Biochemist: The target is a mannose-6-phosphate isomerase-like protein of the cupin superfamily, from Rhizobium skierniewicense.

Its sequence is: MIIVAEEDMRREEATPHGKIGMSTAFRMTADIPNRTMEFRKRILHSGSAIGTHPIDHDEVYYVVSGEGEVHSNDQTSFLGAGMMAYLYSGDTVGIRQIGETPLELIISYPLANLVFD

The starting nanobody is: QVKLQESGGGLVQPGESLTLSCAVSVRDISDFNLGWYRQAPGKQREMVASISYDDYTYYLDSVKGRFTVSRDNTKNTVKLQMNSLKPEDTAIYYCNAFYDSPYKFLDYWGQGTQVTVSS

Predicted starting complex, target first:
């Protein structure tokens, strides 16, 4: 059993995929040996977004707080606190912060059975 | 082992300039995001400037227009040009290189170089 506290993983950085604003990243599983899944937290600051990108695995976005506009291919939907988007391998996806507060996301996905050093 | 070596720090007068340089001992930094962070005594470390693997730059608001970050992928270096230095810029400056993909996260830090702007 390995326990990780988010405060040990905090990193201020530009948002991934298109560099649309700033985010706070918590790569909770990054240092876990032989992991088969990723579990990440990301806070999207006001006006920021995870830019449009293809995914090669199934992936979930779960909203802890705030509001977002998630897209998958040509479909767009609202995503608010307590809601989850399930995103399919092969799709082109992203999410934009909306509303008055930062968007706090949990992002999780399986690793394709091959985790190399 | 990956090593980051900062150079170019020192003591300067207000309004003067310094250039910080960081050599990154990886085979190829072209896929790395690079950045400069600073920490003054009694304060939290803060991001000063970053340059992404695809050449997007970001700056702390208080240094915008005065500082410029750049990268040279052929020499595996990142630089910070610091113009119009102020006493509040006094800190230890750290070089950072990180790589992030769905499958891998690598995060490397230098030992830091002191920048002192006399008051």
């Amino acid at each position: 059993m390995i326990i990780v506290a988010e405060e040990d993983m905090r990193r201020e950085e530009a948002t991934p995929h298109g560099k649309i604003g700033m985010s706070t990243a918590f790569r909770m599983t990054a240092d876990i040996p032989n992991r088969t899944m990723e579990f990440r937290k990301r806070i999207l600051h006001s006006g920021s977004a995870i830019g449009t990108h293809p995914i090669d695995h199934d992936e979930v976005y779960y909203v802890v707080s705030g509001e977002g506009e998630v897209h998958s291919n040509d479909q767009t939907s609202f995503l608010g606190a307590g809601m989850m988007a399930y995103l399919y391998s092969g799709d082109t996806v992203g999410i934009r912060q909306i509303g008055e507060t930062p968007l706090e996301l949990i992002i999780s996905y399986p690793l394709a059975n091959l985790v190399f050093d | 082992q990956v090593k980051l070596q900062e150079s170019g720090g020192g003591l300067v007068q207000p309004g003067e300039s310094l250039t910080l340089s960081c050599a990154v001992s990886v085979r190829d930094i072209s896929d790395f995001n690079l950045g400069w962070y600073r920490q003054a005594p009694g304060k939290q470390r803060e991001m000063v400037a970053s340059i992404s693997y695809d050449d997007y730059t970001y700056y702390l608001d208080s240094v915008k227009g005065r500082f410029t970050v750049s990268r040279d992928n052929t020499k595996n270096t990142v630089k910070l040009q610091m113009n119009s230095l102020k006493p509040e810029d006094t800190a230890i400056y750290y070089c950072n290189a990180f790589y992030d993909s769905p499958y891998k996260f690598l995060d490397y830090w230098g030992q830091g170089t002191q920048v002192t702007v006399s008051s």

Structural biologist: Every structure and change in binding described here is a computed prediction, not a measurement.

Biochemist: Numbering each chain sequentially, the first round changes binder Tyr56 to Asp and Tyr58 to Phe. What happens?

Structural biologist: Both are in CDR2, where Tyr56 rests against target Lys19 and Tyr58 against target Met22. The variant ranks higher and becomes the reference. Asp56 still touches Lys19, while Phe58 spreads across target Ala14, Lys19, Gly21 and Met22. A ring without a hydroxyl may suit this largely nonpolar patch, but the round cannot separate the two substitutions.

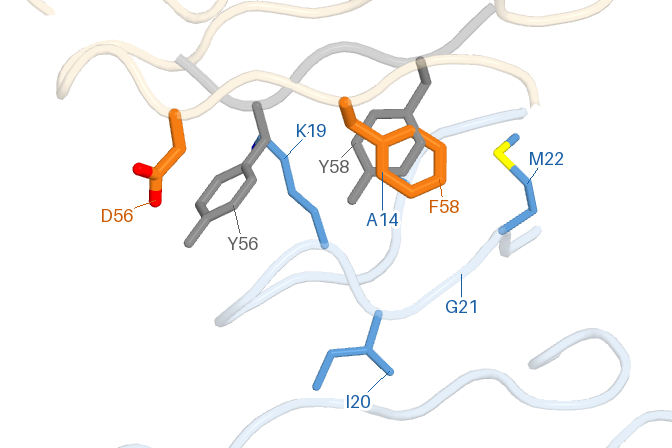
Tyr56 to Asp and Tyr58 to Phe near target Ala14, Lys19, Gly21 and Met22, with old side chains gray, new ones orange and target residues blue. Each close-up shows one of several predicted models, with close polar atoms joined by dashes; the discussion ignores those that don't recur across predictions.

Biochemist: What about Asp107 to Tyr in the binder's CDR3?

Structural biologist: Asp107 forms a salt bridge with target Arg11. With tyrosine, the design is expected to be a far weaker binder. It cannot be placed reliably on the target, so its contacts are unknown, but losing the charge that pairs with Arg11 is the likely cause.

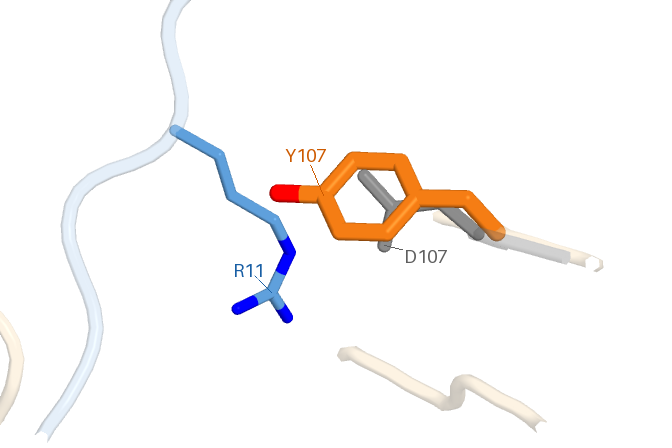
Asp107 to Tyr, overlaid on the reference pose beside target Arg11.

Biochemist: How do Asp100 to Gln and Pro102 to Val fare together?

Structural biologist: In CDR3, Asp100 makes salt bridges to target Arg27 and Arg40, though it lies near the like charge of target Glu13. Pro102 sits against target His57 and Tyr109, and its backbone hydrogen-bonds to the latter. The pair ranks far lower, with no dependable pose. Glutamine cannot form salt bridges and valine lacks proline's restraint on the loop, so either could be responsible.

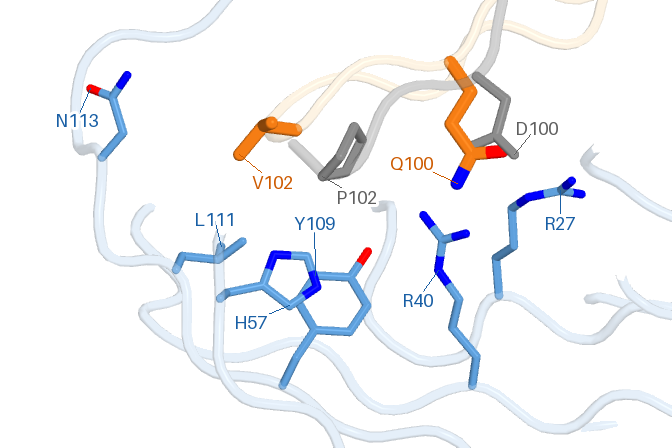
Asp100 to Gln and Pro102 to Val, overlaid on the reference pose near target Arg27, Arg40, His57 and Tyr109.

Biochemist: And binder Asp56 to Asn?

Structural biologist: This CDR2 aspartate lies against target Lys19. The ranking is essentially unchanged, so Asp56 stays. Asparagine, similar in shape but neutral, only grazes the lysine, which suggests that a charge at this position contributes little.

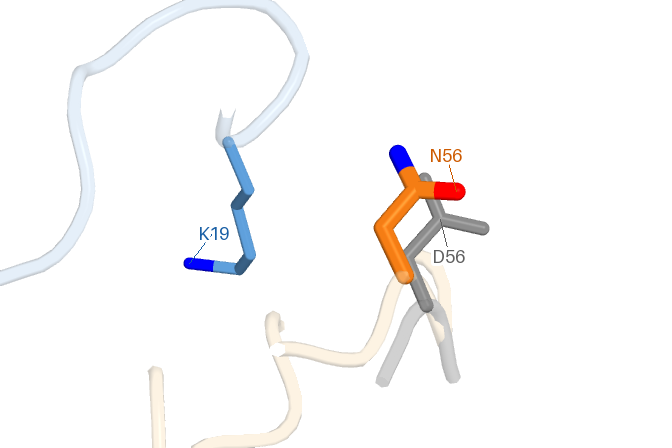
Asp56 to Asn beside target Lys19.

Biochemist: What comes of Thr57 to Phe with Phe105 to Arg?

Structural biologist: Thr57 in CDR2 has no consistent target contact, while Phe105 in CDR3 leans on target Arg27 and Ala30. A much weaker binder is expected, and its position on the target is uncertain. Placing a positive charge beside Arg27 could be repulsive, although the added bulk at 57 may also matter.

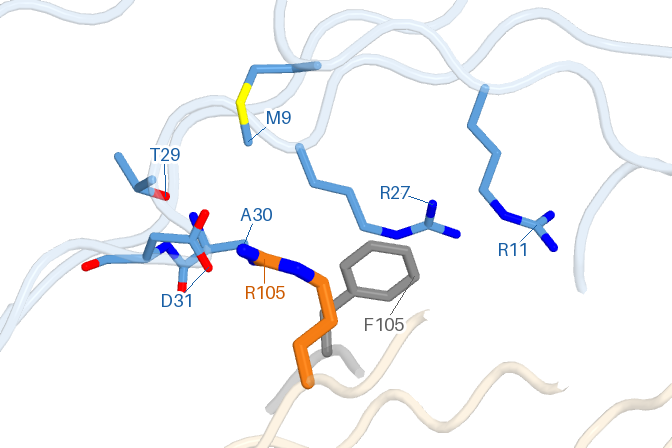
Phe105 to Arg, overlaid on the reference pose near target Arg11, Arg27 and Ala30.

Biochemist: Suppose binder Tyr103 changes to Trp?

Structural biologist: This CDR3 residue touches target Leu111 and makes a backbone hydrogen bond to target Arg35. The variant ranks about level with the reference, which is retained. Tryptophan preserves both contacts, so the larger ring appears to add nothing useful.

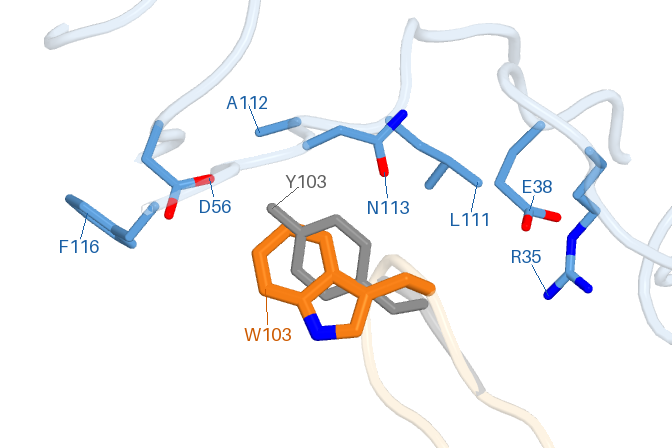
Tyr103 to Trp near target Arg35 and Leu111.

Biochemist: What do Ser52 to Ala and Phe105 to Met do?

Structural biologist: Ser52 in CDR2 just brushes target Lys19, and binder Phe105 covers target Arg27 and Ala30. This design falls far below the reference, without a trustworthy pose. Flexible methionine may be a poor stand-in for a flat ring against arginine, but I cannot exclude an effect of losing the serine hydroxyl.

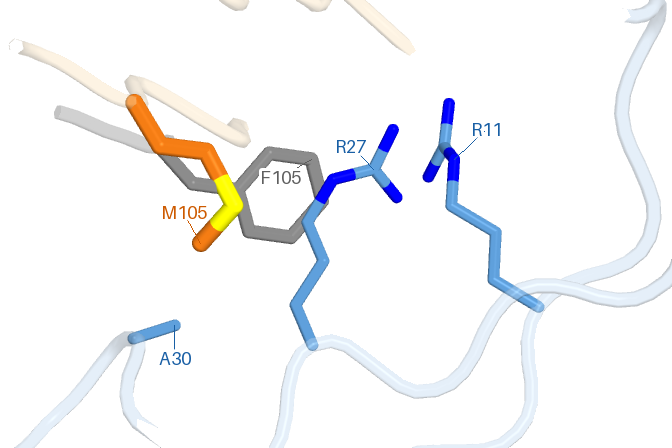
Phe105 to Met near target Arg11, Arg27 and Ala30.

Biochemist: How about Tyr99 to Leu and Asp100 to Ser, both in CDR3?

Structural biologist: Tyr99 makes no lasting contact, whereas Asp100 pairs with target Arg27 and Arg40. The prediction is for a much weaker binder, with no reliable placement. Both variants lacking Asp100 fare badly, which points to its salt bridges, though each carries a second substitution.

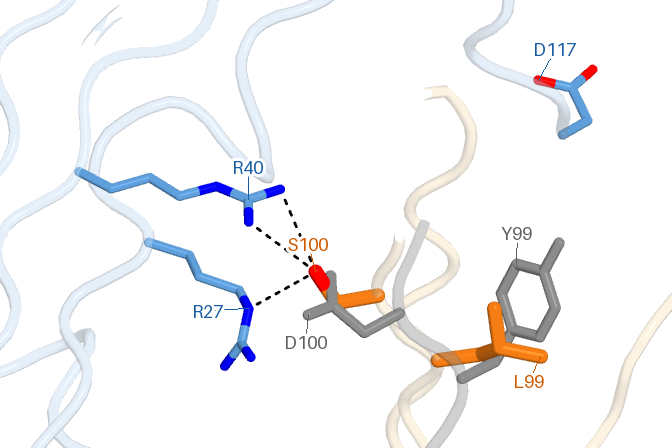
Tyr99 to Leu and Asp100 to Ser near target Arg27, Arg40 and Asp117.

Biochemist: What is the effect of binder Asn96 to Pro?

Structural biologist: Asn96, at the base of CDR3, hydrogen-bonds to target Arg11. Proline ranks far lower and leaves the pose unresolved. It lacks the side-chain amide for that bond and may also distort the backbone leading into the loop.

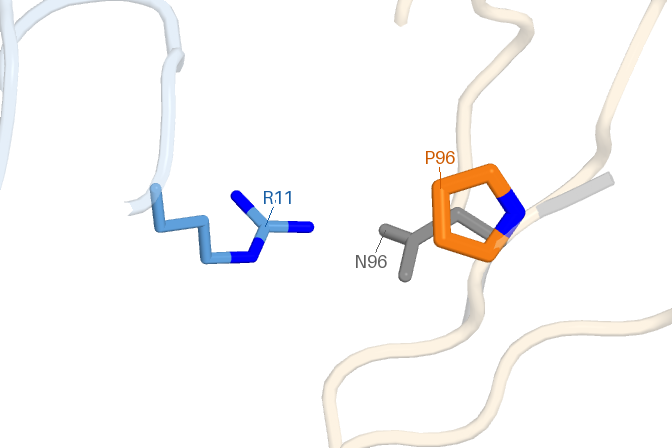
Asn96 to Pro, overlaid on the reference pose beside target Arg11.

Biochemist: And Asp56 to Leu together with Phe105 to Tyr?

Structural biologist: Binder Asp56 touches target Lys19, and binder Phe105 meets target Arg27 and Ala30. The combination is expected to bind far more weakly, and no clear pose emerges. Leucine may be ill suited to an exposed spot by the lysine, or the new hydroxyl may not fit. This round alone cannot say which.

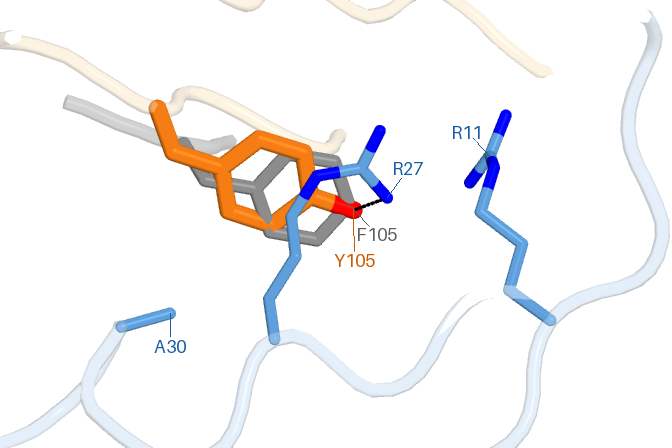
Phe105 to Tyr near target Arg11, Arg27 and Ala30.

Biochemist: What if Phe105 to Tyr comes with Tyr99 to Lys?

Structural biologist: In the reference CDR3, Phe105 rests on target Arg27 and Ala30, and Tyr99 has no regular partner. The ranking hardly moves, so neither substitution is kept. Tyr105 holds the same contacts, and Lys99 finds no steady ones. Binder Asp100 settles against Arg27 and away from target Glu13, while binder Ser101 and Pro102 lose their backbone hydrogen bonds to target Arg40 and Tyr109. Tyrosine thus seems acceptable at 105, making Leu56 the likelier problem in the previous round.

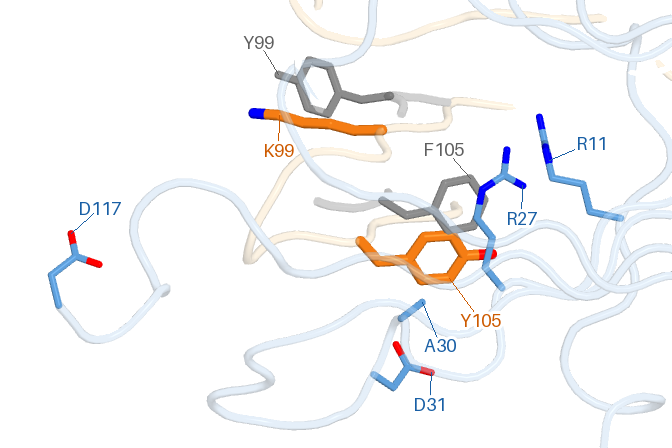
Tyr99 to Lys and Phe105 to Tyr near target Arg27, Ala30 and Asp117.

Biochemist: How does Phe58 to Tyr, restoring the starting residue, compare?

Structural biologist: Phe58 in CDR2 spans target Ala14, Lys19, Gly21 and Met22. The reversion ranks lower, so phenylalanine stays. Tyrosine loses Gly21 while keeping the others, and a new salt bridge from binder Asp54 to Lys19 does not make up the difference. This isolates a preference for phenylalanine, probably because the hydroxyl is awkward to accommodate on that patch.

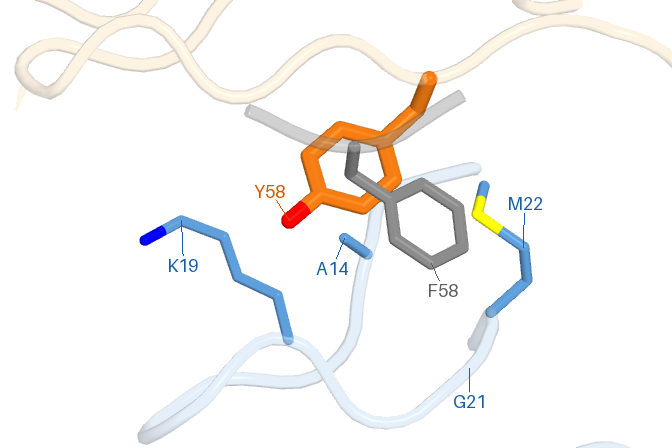
Phe58 to Tyr near target Ala14, Lys19, Gly21 and Met22.

Biochemist: What happens with Asn33 to Asp and Tyr103 to Pro?

Structural biologist: Asn33 in CDR1 has no stable contact. Binder Tyr103 touches target Leu111 and bonds through its backbone to target Arg35. This variant is expected to be a far stronger binder, and both substitutions enter the reference. Asp33 gains a salt bridge to target Lys19, while Pro103 keeps the Arg35 bond but gives up Leu111.

Elsewhere, binder Met47 reaches target Glu13, binder Phe98 and Asp100 press against target Arg27, and Asp100 is no longer close to Glu13. The backbone bonds from binder Ser101 and Pro102 are lost. The new charge pair, a stiffer CDR3, or both could explain the gain.

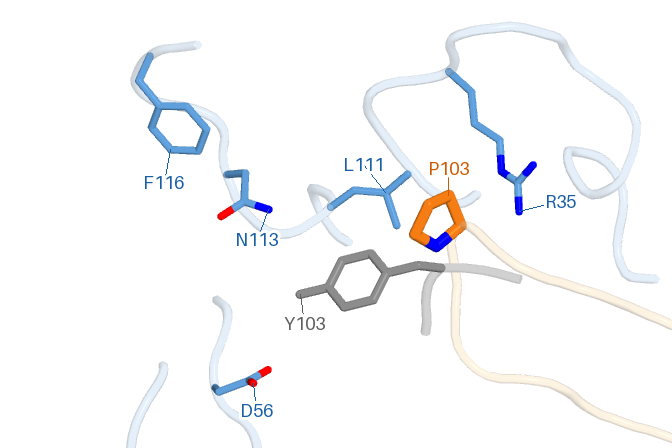
Tyr103 to Pro near target Arg35 and Leu111.

Biochemist: And binder Phe98 to Ile?

Structural biologist: Phe98 in CDR3 lies against target Arg11 and Arg27. Isoleucine ranks higher and is carried forward. It touches only Arg11, but in CDR2, Ser50 and Ser52 now sit against target Lys19, and Asp56 against target Gly18. The smaller side chain may let the nanobody seat more closely, since its own contacts do not explain the improvement.

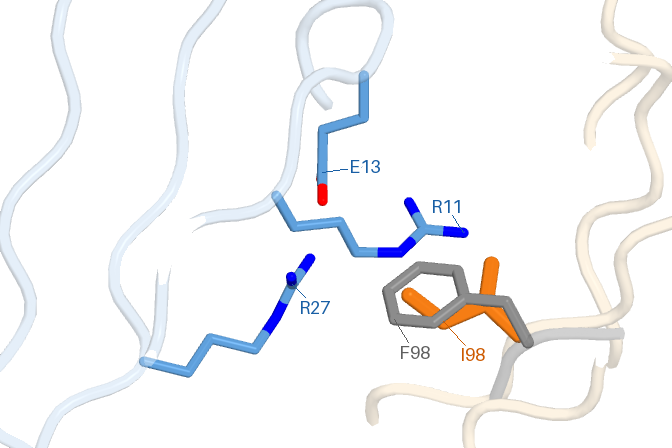
Phe98 to Ile near target Arg11, Glu13 and Arg27.

Biochemist: What about Ser50 to Asp with Thr57 to Phe?

Structural biologist: In CDR2, Ser50 contacts target Lys19 and Thr57 only skims it. Predicted binding is about the same, and the reference stands. Asp50 keeps the contact and adds a salt bridge to Lys19, while Phe57 remains marginal. With binder Asp33 already paired to that lysine, another acid may offer little.

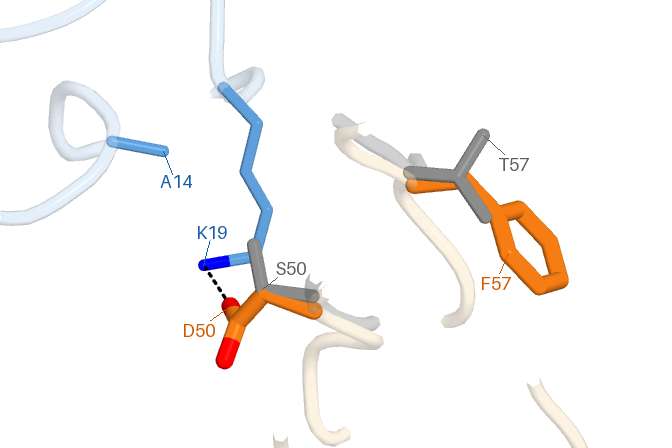
Ser50 to Asp and Thr57 to Phe near target Ala14 and Lys19.

Biochemist: How do Ser50 to Glu and Asp107 to Ser fare?

Structural biologist: Binder Ser50 adjoins target Lys19, and binder Asp107 pairs with target Arg11. The variant ranks far lower. Glu50 forms a salt bridge to Lys19, but Ser107 scarcely reaches Arg11. Binder Met47, Asp56 and Phe58 also lose contact with target Glu13, Gly18 and Ala14, respectively. Losing the Arg11 salt bridge would fit the earlier result with tyrosine at 107, though the longer glutamate may also displace CDR2.

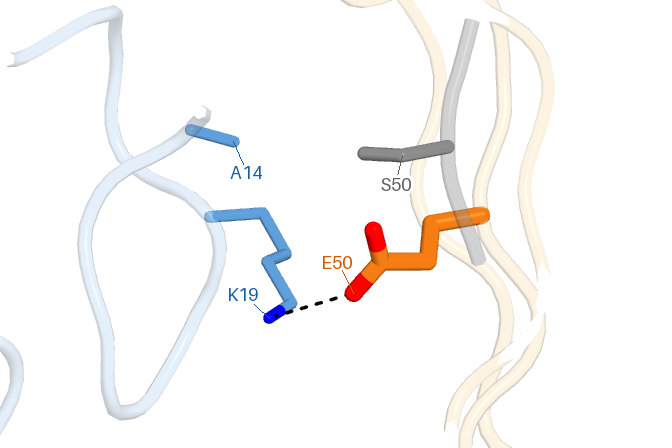
Ser50 to Glu near target Ala14 and Lys19.

Biochemist: Which design ranks highest overall?

Structural biologist: The one combining Asn33 to Asp, Tyr56 to Asp, Tyr58 to Phe, Phe98 to Ile and Tyr103 to Pro. It is expected to be a far stronger binder than the starting nanobody, and its interface is predicted with confidence.

Its sequence is: QVKLQESGGGLVQPGESLTLSCAVSVRDISDFDLGWYRQAPGKQREMVASISYDDDTFYLDSVKGRFTVSRDNTKNTVKLQMNSLKPEDTAIYYCNAIYDSPPKFLDYWGQGTQVTVSS

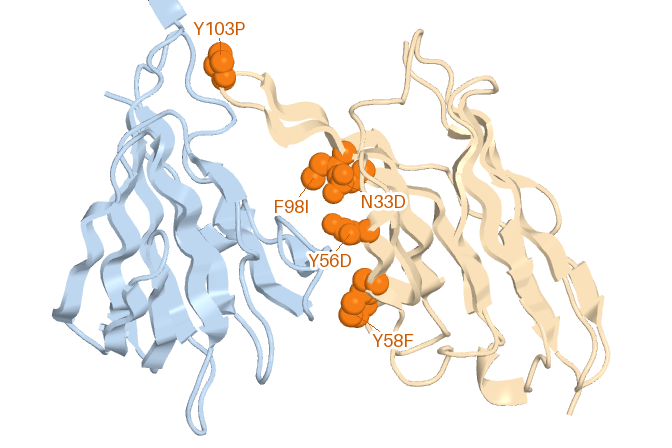
The whole final complex, with the target pale blue, the binder pale orange and side chains that differ from the start as orange spheres.

Biochemist: So what does this target want from a binder?

Structural biologist: The predictions favor acids facing its basic residues: binder Asp33 with target Lys19, Asp100 with target Arg27 and Arg40, and Asp107 with target Arg11. That last arginine also hydrogen-bonds to binder Asn96 and touches position 98, where isoleucine is preferred to phenylalanine.

Around those charges, they favor binder Phe58 on the patch formed by target Ala14, Gly21 and Met22, and an aromatic ring at 105 against target Arg27 and Ala30. Binder position 103 holds target Arg35 through the backbone and needs no aromatic ring, at least as proline alongside Asp33. In the framework, Tyr37 bonds to the backbone of target Glu12 and Met47 covers target Glu13, Ala14 and Met22, though neither is varied.

The predictions argue against removing the acids at 100 or 107, or placing proline at 96 or tyrosine at 58. Less certainly, because those substitutions come in pairs, they disfavor leucine at 56 and arginine or methionine at 105. Once target Lys19 has an acidic partner, adding another shows no predicted benefit.